# Side-chain edits in a minibinder against Deinococcus alanine racemase

This site on alanine racemase from an unclassified Deinococcus posed a mixed chemical problem. Exposed backbone along its strands and loops offered hydrogen bonds, while the leucine, valine and methionine side chains beside it offered nonpolar surface, bordered by charged groups. A binder had to accommodate both in one arrangement.

Target sequence: APAHLRAHVPLTPVMTVQASVTHLHTVPAGETVSYGGLWRATRDTPVATVGIGYADGYPRNATGRAEVLVAGQRRPVLGRICMDQLMIDVTGLNVQPGDPVTLWTQRELTVTDVAAWGGTVEYEVLTGVGDRVERQMGETP

Starting design, a 76-residue minibinder: QPNRNIRVYFDPPPGKPGPPQRIRVGDNIVIDYEPRDGDSLFVRLERSREPDGPPVRSMHVAMTVAQLRPFLDALR

In silico complex, binder last:
Amino acid sequence: APAHLRAHVPLTPVMTVQASVTHLHTVPAGETVSYGGLWRATRDTPVATVGIGYADGYPRNATGRAEVLVAGQRRPVLGRICMDQLMIDVTGLNVQPGDPVTLWTQRELTVTDVAAWGGTVEYEVLTGVGDRVERQMGETP
Amino acid sequence: QPNRNIRVYFDPPPGKPGPPQRIRVGDNIVIDYEPRDGDSLFVRLERSREPDGPPVRSMHVAMTVAQLRPFLDALR
């Protein structure tokens, strides 16, 4: 448990985190995304780059397990989660740069899912994003 | 530099916010909470490096009134 909580107390998160699509490209069959070759396309695959990475608090260890919500659908994160970006499979979706991608929310894809994928606890995920991210709503300095 | 590609939203429990309350827990934690419909609370926790200093970590959560005391006890 985190050092500031002496006992595990269930928490009800109220937080939604979204990040913008920054780039789109098609990965040809047989090619990989990001370094390390952890994912290889089995078909020509439309891939969106999303402007959030582990430097922003998204758990690096969620590599290989993570999913996001985009255009109302759950989609896998492909390859390594990088310092400033991650890539997602947008096959069959109409996605453009600037479109929102949900990293977690309260209902379908939750901070509990992200914490589990990242091998960490909800408190660490909830507090980690605030370190490097401009707050948009409901936050005071 | 802030990452302008990322947006964070908070969805408090339903209802009109009641009068806010502030609790200090030890030297470094400030908890602000406001009542909502039913027995729900919308809670913000801030942790600072020094008393009255700027926060270095924060979170927002919902809880019930009954959960508040166990939550405060876990922070001490």
């Amino acid at each position: 448990a985190p050092a500031h909580l002496r006992a595990h107390v269930p928490l009800t998160p109220v937080m939604t985190v979204q990040a913008s699509v920054t780039h789109l490209h098609t990965v040809p069959a047989g090619e990989t995304v990001s370094y390390g070759g952890l994912w290889r396309a089995t078909r020509d695959t439309p891939v969106a780059t999303v402007g959030i990475g582990y430097a922003d608090g998204y758990p690096r260890n969620a590599t290989g397990r993570a999913e996001v919500l985009v255009a109302g659908q759950r989609r896998p994160v492909l390859g390594r989660i990088c310092m400033d970006q991650l890539m997602i499979d947008v096959t069959g979706l109409n996605v453009q740069p600037g479109d929102p991608v949900t990293l977690w929310t309260q209902r379908e894809l939750t901070v509990t899912d992200v914490a589990a994928w990242g091998g960490t606890v909800e408190y660490e995920v909830l507090t980690g994003v605030g370190d490097r991210v401009e707050r948009q709503m409901g936050e005071t300095p | 530099q802030p990452n302008r590609n990322i947006r964070v939203y908070f969805d408090p429990p339903p209802g009109k916010p009641g009068p806010p309350q502030r609790i200090r827990v030890g030297d470094n934690i400030v908890i602000d909470y406001e009542p909502r419909d039913g027995d729900s609370l919308f809670v913000r926790l801030e942790r600072s490096r020094e008393p009255d200093g700027p926060p270095v970590r924060s979170m927002h959560v919902a809880m019930t009134v009954a959960q508040l005391r166990p939550f405060l006890d876990a922070l001490r």

In the starting design, the binder's first strand and flanking loops made backbone hydrogen bonds to target V14, T16, Q18 and S20. Its fifth strand lay against target L11 and the helix carrying Y123, and its C-terminal helix met the target's N-terminal loop.

All structures and binding changes described here were computed predictions, not measurements. Each round applied edits to the current lead, meaning the best binder up to that point.

Round 1. R47I left predicted affinity about the same, and the starting design remained the current lead. The arginine, on the binder's fourth strand, had no consistent partner, whereas isoleucine rested against target P2. This added nonpolar contact near the end of the target chain apparently contributed little.

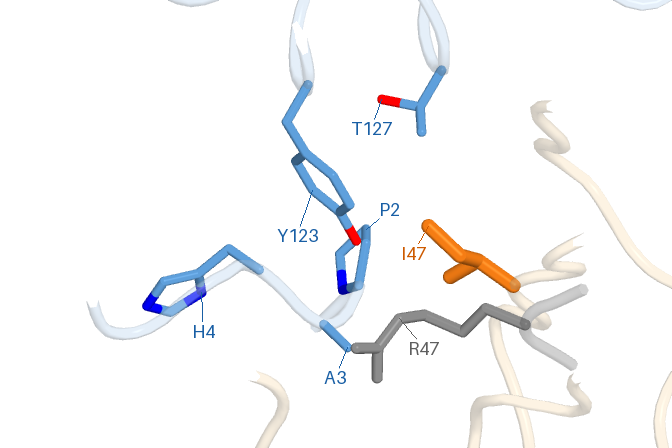
R47I, with the old side chain in gray, the new one in orange, and target residues including P2 and Y123 in blue. In every panel, a dashed line is a polar contact in that particular model; a bond that most other predictions lack is treated as absent in the text.

Round 2. The F71W variant was predicted to bind much more weakly. In the binder's helix, phenylalanine had lain against target V9 and L11; tryptophan kept L11 but exchanged V9 for L5. Binder R7 also lost its hydrogen bond to target S20, suggesting that the larger ring disturbed the fit beyond its own surroundings.

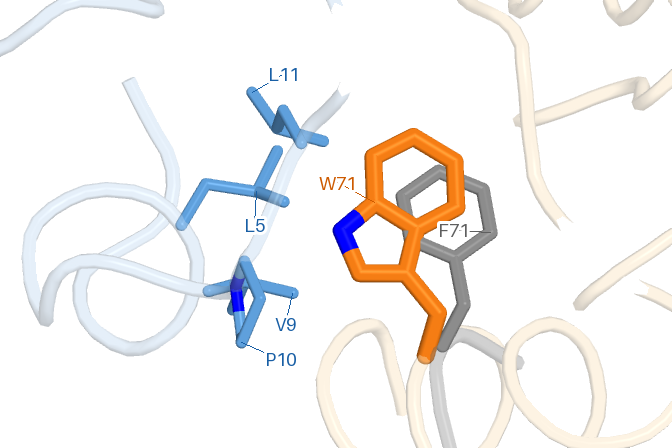
F71W beside target L5, V9, P10 and L11.

Round 3. P2V, N5D and M59F together had a strongly negative predicted effect. The variant could not be placed reliably on the target, so its contacts were unknown. Binder P2 had only grazed target R132, binder N5 had bonded to the backbone of target S20, and binder M59 had nestled among target L11, Y123, L126 and T127. A rigid ring may suit that cluster less than flexible methionine, but no edit was tested separately.

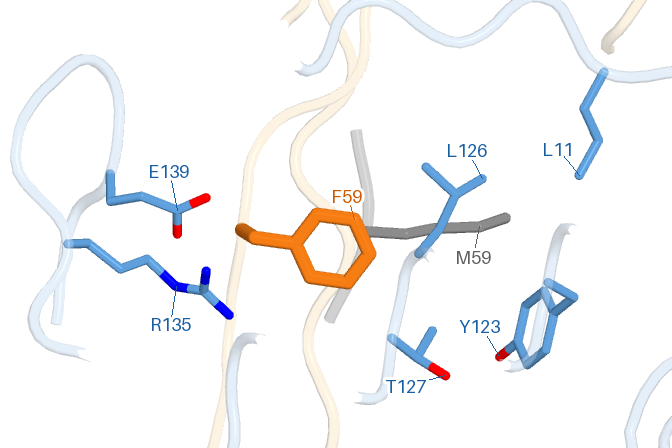
M59F, overlaid on the earlier design's pose, among target L11, Y123, L126 and T127.

Round 4. Y9N was expected to reduce affinity. This first-strand position kept its backbone hydrogen bond to target T16, and binder V8 gained contact with target V133, so the contacts did not explain the decline. One possibility is that asparagine, which favors strands less than tyrosine does, supported the local conformation poorly.

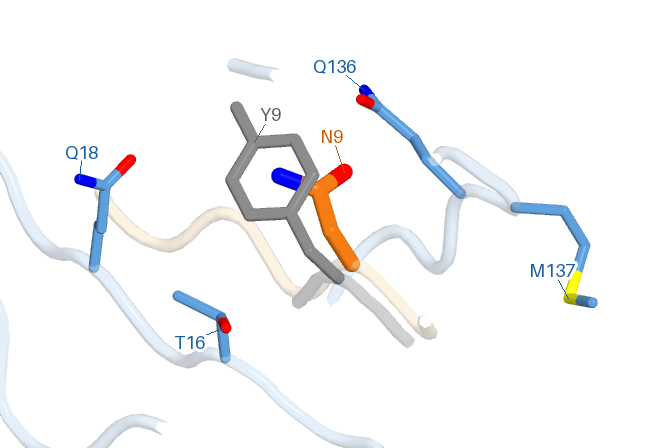
Y9N near target T16, Q18, Q136 and M137.

Round 5. With R4V, P70G and F71Y, predicted affinity decreased sharply. No dependable bound arrangement emerged. Binder R4 and P70 had only brushed target E134 and V9, respectively, while binder F71 had covered target V9 and L11. Glycine could have loosened the helix, or the tyrosine hydroxyl could have been ill suited to that nonpolar patch.

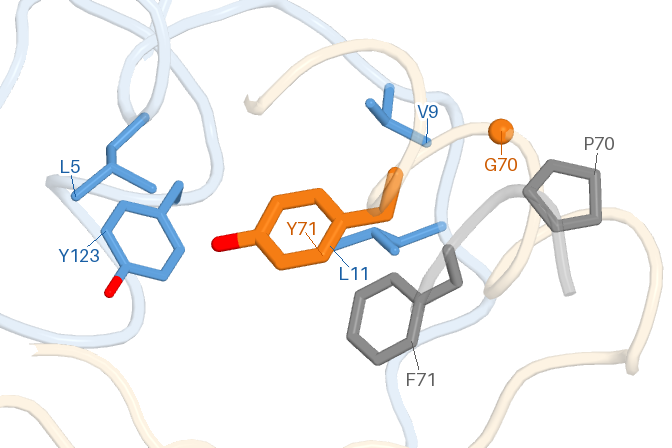
F71Y and P70G with target L5, V9, L11 and Y123.

Round 6. The D73G variant was expected to be a weaker binder. The aspartate's backbone had hydrogen-bonded to target R6, whereas glycine made no lasting contact. Binder F71 also lost target L11, and binder L75 lost target L5, which binder L45 now touched. Glycine's flexibility may have unsettled the end of the helix that presented these nonpolar side chains.

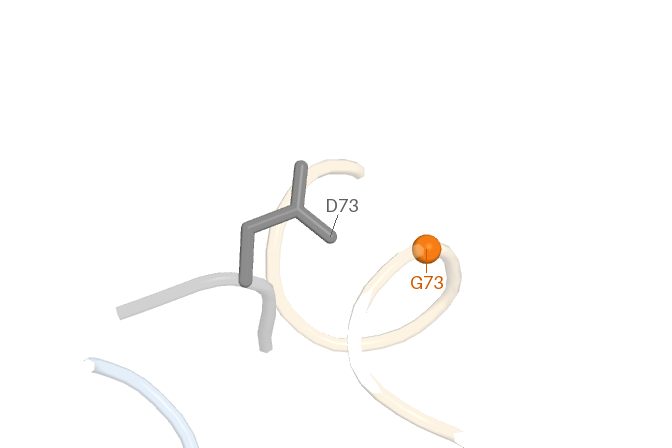
D73G, with the old binder overlaid on the new pose.

Round 7. I6L, F71L and L75Q were expected to reduce affinity greatly. On the first strand, leucine kept only target I52 from isoleucine's contacts with target I52, D56 and V133. Binder L71 met target L5 in place of V9 and L11, and binder Q75 gave up the former leucine's contact with target L5. Thinner packing in both regions plausibly contributed.

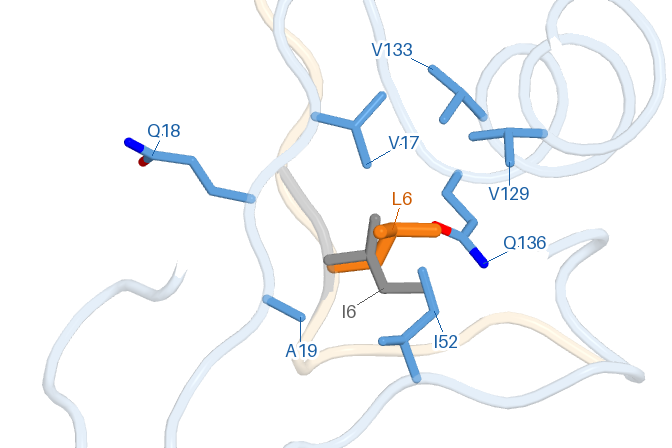
I6L among target V17, A19, I52 and V133.

Round 8. The variant carrying Q1I, D73A and R76D was predicted to bind far more weakly. Its position on the target was uncertain. Binder Q1 had scarcely reached target R132, and binder D73 and R76 had both bonded to target R6 through their backbones. Such bonds need no particular side chain, so the old contacts offered no clear explanation.

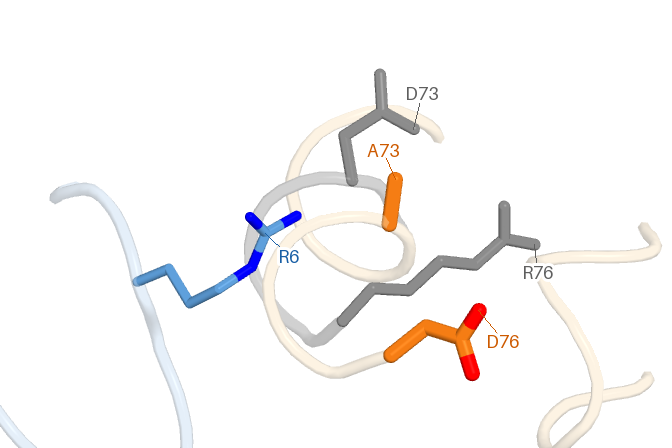
R76D and D73A near target R6, overlaid on the earlier design's pose.

Round 9. For P2R, N5L and V61W, the predicted effect was negative. Binder R2 found no steady partner, binder L5 kept the contacts with target S20 and G51 while adding T22, and binder W61 stayed on target L11 as valine had. Binder N3 lost its hydrogen bond to the backbone of target G51. Packing was retained or extended, and the cause of the decline remained unclear.

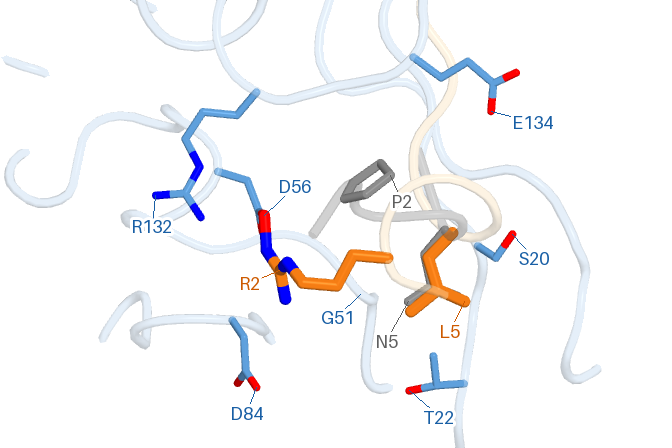
N5L and P2R with target S20, T22, G51 and R132.

Round 10. R47L, H60V and A74F gave what was expected to be a much weaker binder. The complex could not be modelled with confidence. Binder R47 and H60 had made little or no contact, but binder A74 had sat against target L5 and shared a backbone hydrogen bond with target R6. Phenylalanine may have been too bulky there, although the other edits could not be excluded.

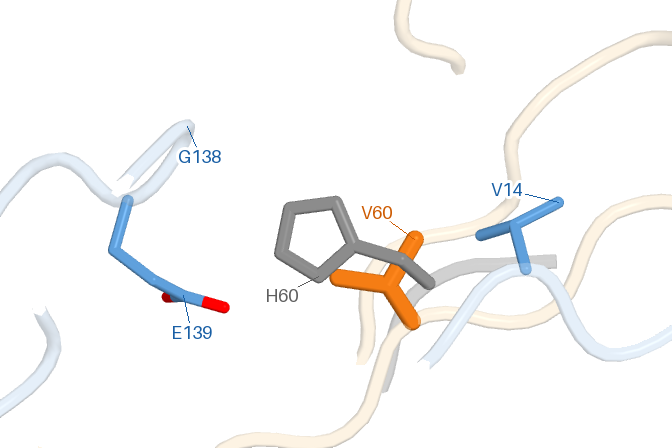
H60V, overlaid on the earlier design's pose, near target V14, G138 and E139.

Round 11. Predicted affinity decreased with Y9P, D11Y and A74D. Binder P9 and Y11 kept their backbone bonds to target T16 and V14, and the new tyrosine traded a hydrogen bond to target Q106 for packing against it and target G138 through P141. Binder D74 touched target A7 but lost alanine's contacts with target L5 and R6. A charge beside that leucine, or proline within a strand, may have outweighed the added packing.

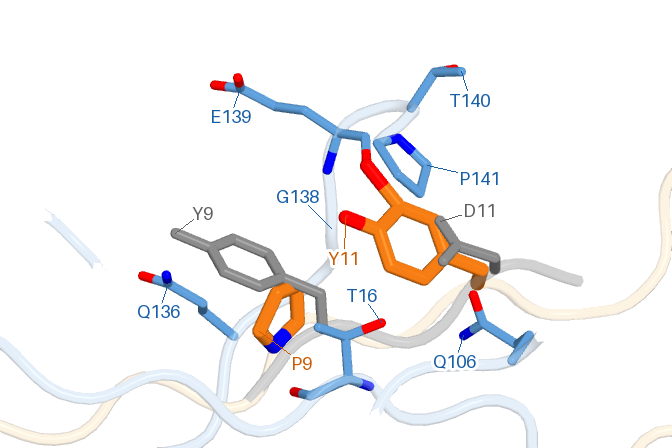
D11Y and Y9P with target T16, Q106 and G138 through P141.

Round 12. V8Y was expected to reduce affinity. Valine had contacted target M15 from the first strand, and tyrosine reached target V17 and V133 as well. Elsewhere, binder R57 gained contact with target D131, while binder N3 lost its backbone bond to target R132. Fitting a large, polar-tipped ring into this nonpolar patch may have shifted the binder unfavorably.

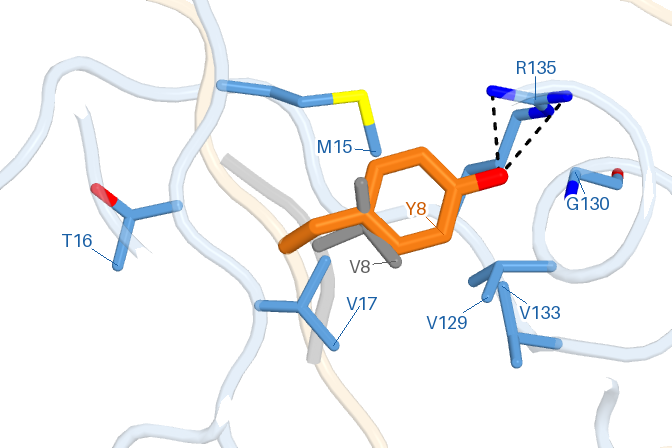
V8Y among target M15, V17, V129 and V133.

Round 13. Combining R7N, V8L and F42W had a negative predicted effect, so the starting design was still the current lead. Binder N7 kept the backbone bond to target Q18 but lacked arginine's reach to target S20 and Q136. Position 8 moved from target M15 to V17, V133 and R135, and position 42 from target V14 to M137. The new contacts apparently did not make up for the old.

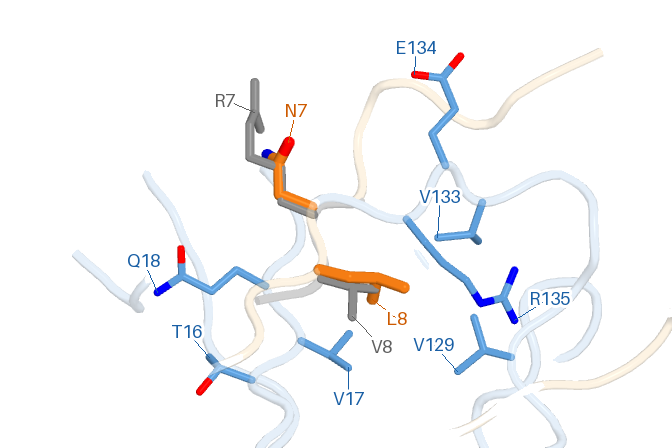
V8L and R7N near target V17, Q18, V133 and R135.

Round 14. The variant with I6S, F42Y and R47V was predicted to bind more tightly and became the current lead. Binder S6 retained target I52 and V133, exchanged target D56 for A19, and formed a backbone hydrogen bond with target E134. Binder Y42 kept target V14 and added M137, while binder V47 only skimmed target Y123. Binder R7 gained target E134 but lost its bond to S20, and binder V61 left target L11. The smaller serine may have let the first strand approach the target backbone more closely, but the gain belonged to the edits as a set.

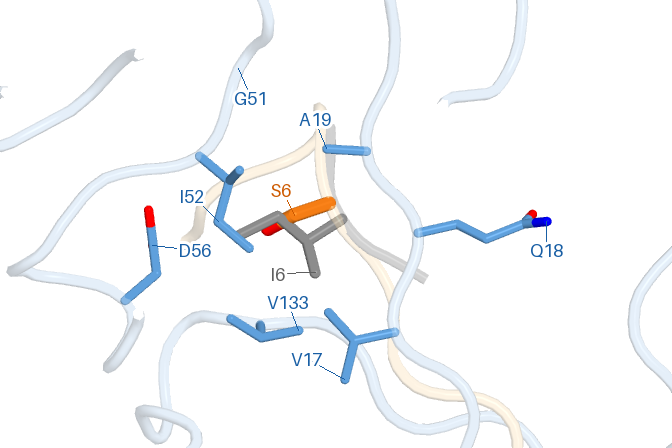
I6S among target A19, I52, D56 and V133.

Round 15. With H60M, predicted affinity decreased relative to the new lead. There, the fifth-strand histidine had made a backbone hydrogen bond with target V14 and leaned on target M15; methionine made only glancing contact with V14. Binder S6 also lost its bond to target E134, and binder V8 lost target V129 and R135. Histidine thus seemed to help seat both strands.

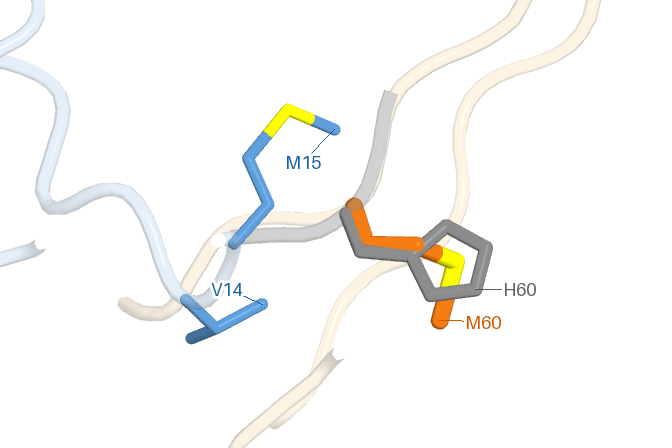
H60M beside target V14 and M15.

Round 16. The predicted effect of N3Q was roughly neutral, and the edit was not kept. In the binder's N-terminal loop, asparagine had hydrogen-bonded to target G51, D56 and R132, whereas the longer glutamine held no persistent contact. Those bonds may have gained little over bonds to water, or a new contact between binder V61 and target P13 may have compensated.

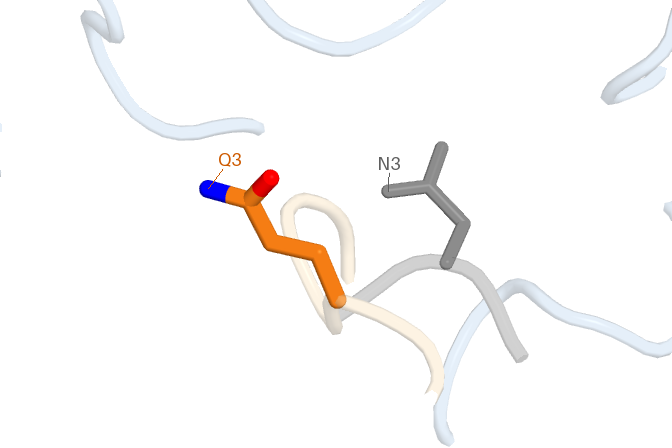
N3Q, with the old binder overlaid on the new pose.

Round 17. A62S was expected to enhance affinity and was carried into the current lead. Serine kept alanine's backbone hydrogen bond from the fifth strand to target T12, and neighboring binder V61 gained contact with target P13. No new bond from the hydroxyl appeared, so a local adjustment of the strand was only a tentative explanation.

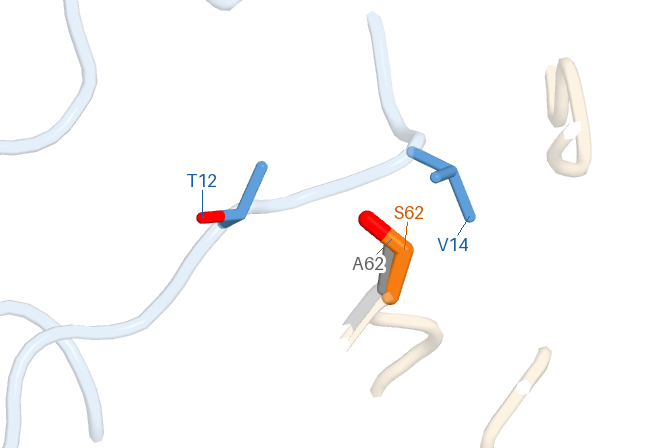
A62S beside target T12 and V14.

Round 18. Y9S, F10N and R76Q produced a large decrease in predicted affinity. The variant had no reliable placement. In the current lead, binder Y9 had lain against target Q18, Q136, T140 and P141, and binder F10 against target M15, R135 and M137, while binder R76 hardly met target R6. Replacing adjacent rings with small polar groups probably removed central packing, though the edits were not separated.

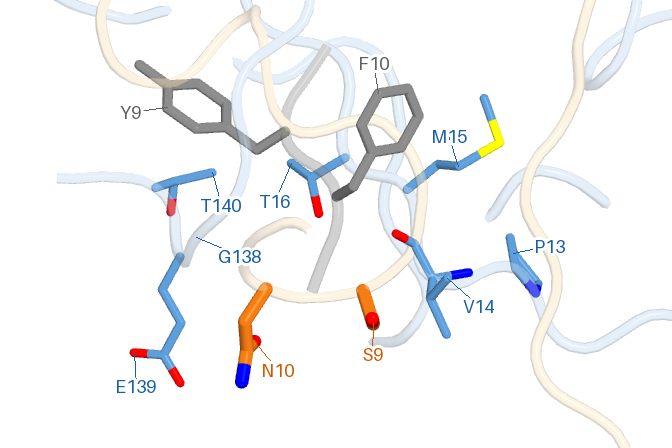
Y9S and F10N, overlaid on the earlier design's pose, near target M15, T16, G138 and T140.

The best design overall came from round 17. It carried I6S, F42Y, R47V and A62S, had a confidently modelled interface, and was predicted to bind more tightly than the starting design.

Final sequence: QPNRNSRVYFDPPPGKPGPPQRIRVGDNIVIDYEPRDGDSLYVRLEVSREPDGPPVRSMHVSMTVAQLRPFLDALR

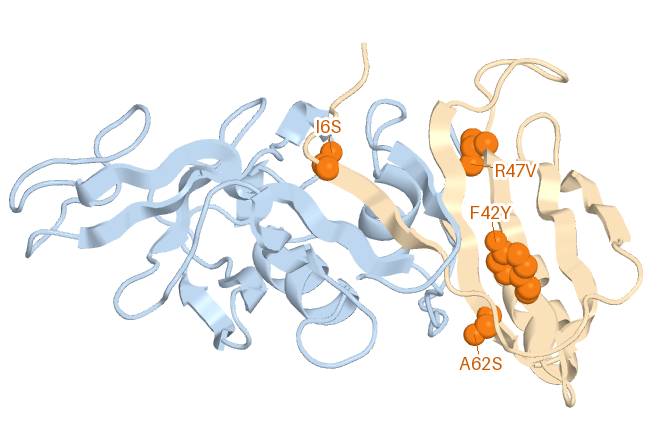
The final complex, with the target pale blue, the binder pale orange and the side chains that differ from the start as orange spheres.

The predictions favored a binder whose first strand paired its backbone with two target segments, V14 to S20 and E134 to G138. The preferred side chains along it were a small serine at 6, a long arginine at 7 forming a salt bridge with target E134, a compact valine at 8, and aromatic rings at 9 and 10. On the fifth strand, the favored design paired R57 with target E124 and T127, set flexible M59 among target L11, Y123 and L126, and held H60 and S62 against the backbone of target V14 and T12. At the binder's C-terminal end, F71 and L75 covered nonpolar surface around target L5, with small A74 bonded to the backbone of target R6. Binder S6, Y42 and V47 were supported only as a group.

Single edits argued against a larger ring at binder position 71, tyrosine at 8, asparagine at 9, methionine at 60 and glycine at 73. Combined edits cautioned, less directly, against bulk or charge at 74 and polar residues at 10 or 75. Extra contacts from larger side chains often accompanied weaker predicted binding, so the predictions favored side chains sized to cover the nonpolar patches while leaving the backbone pairing intact.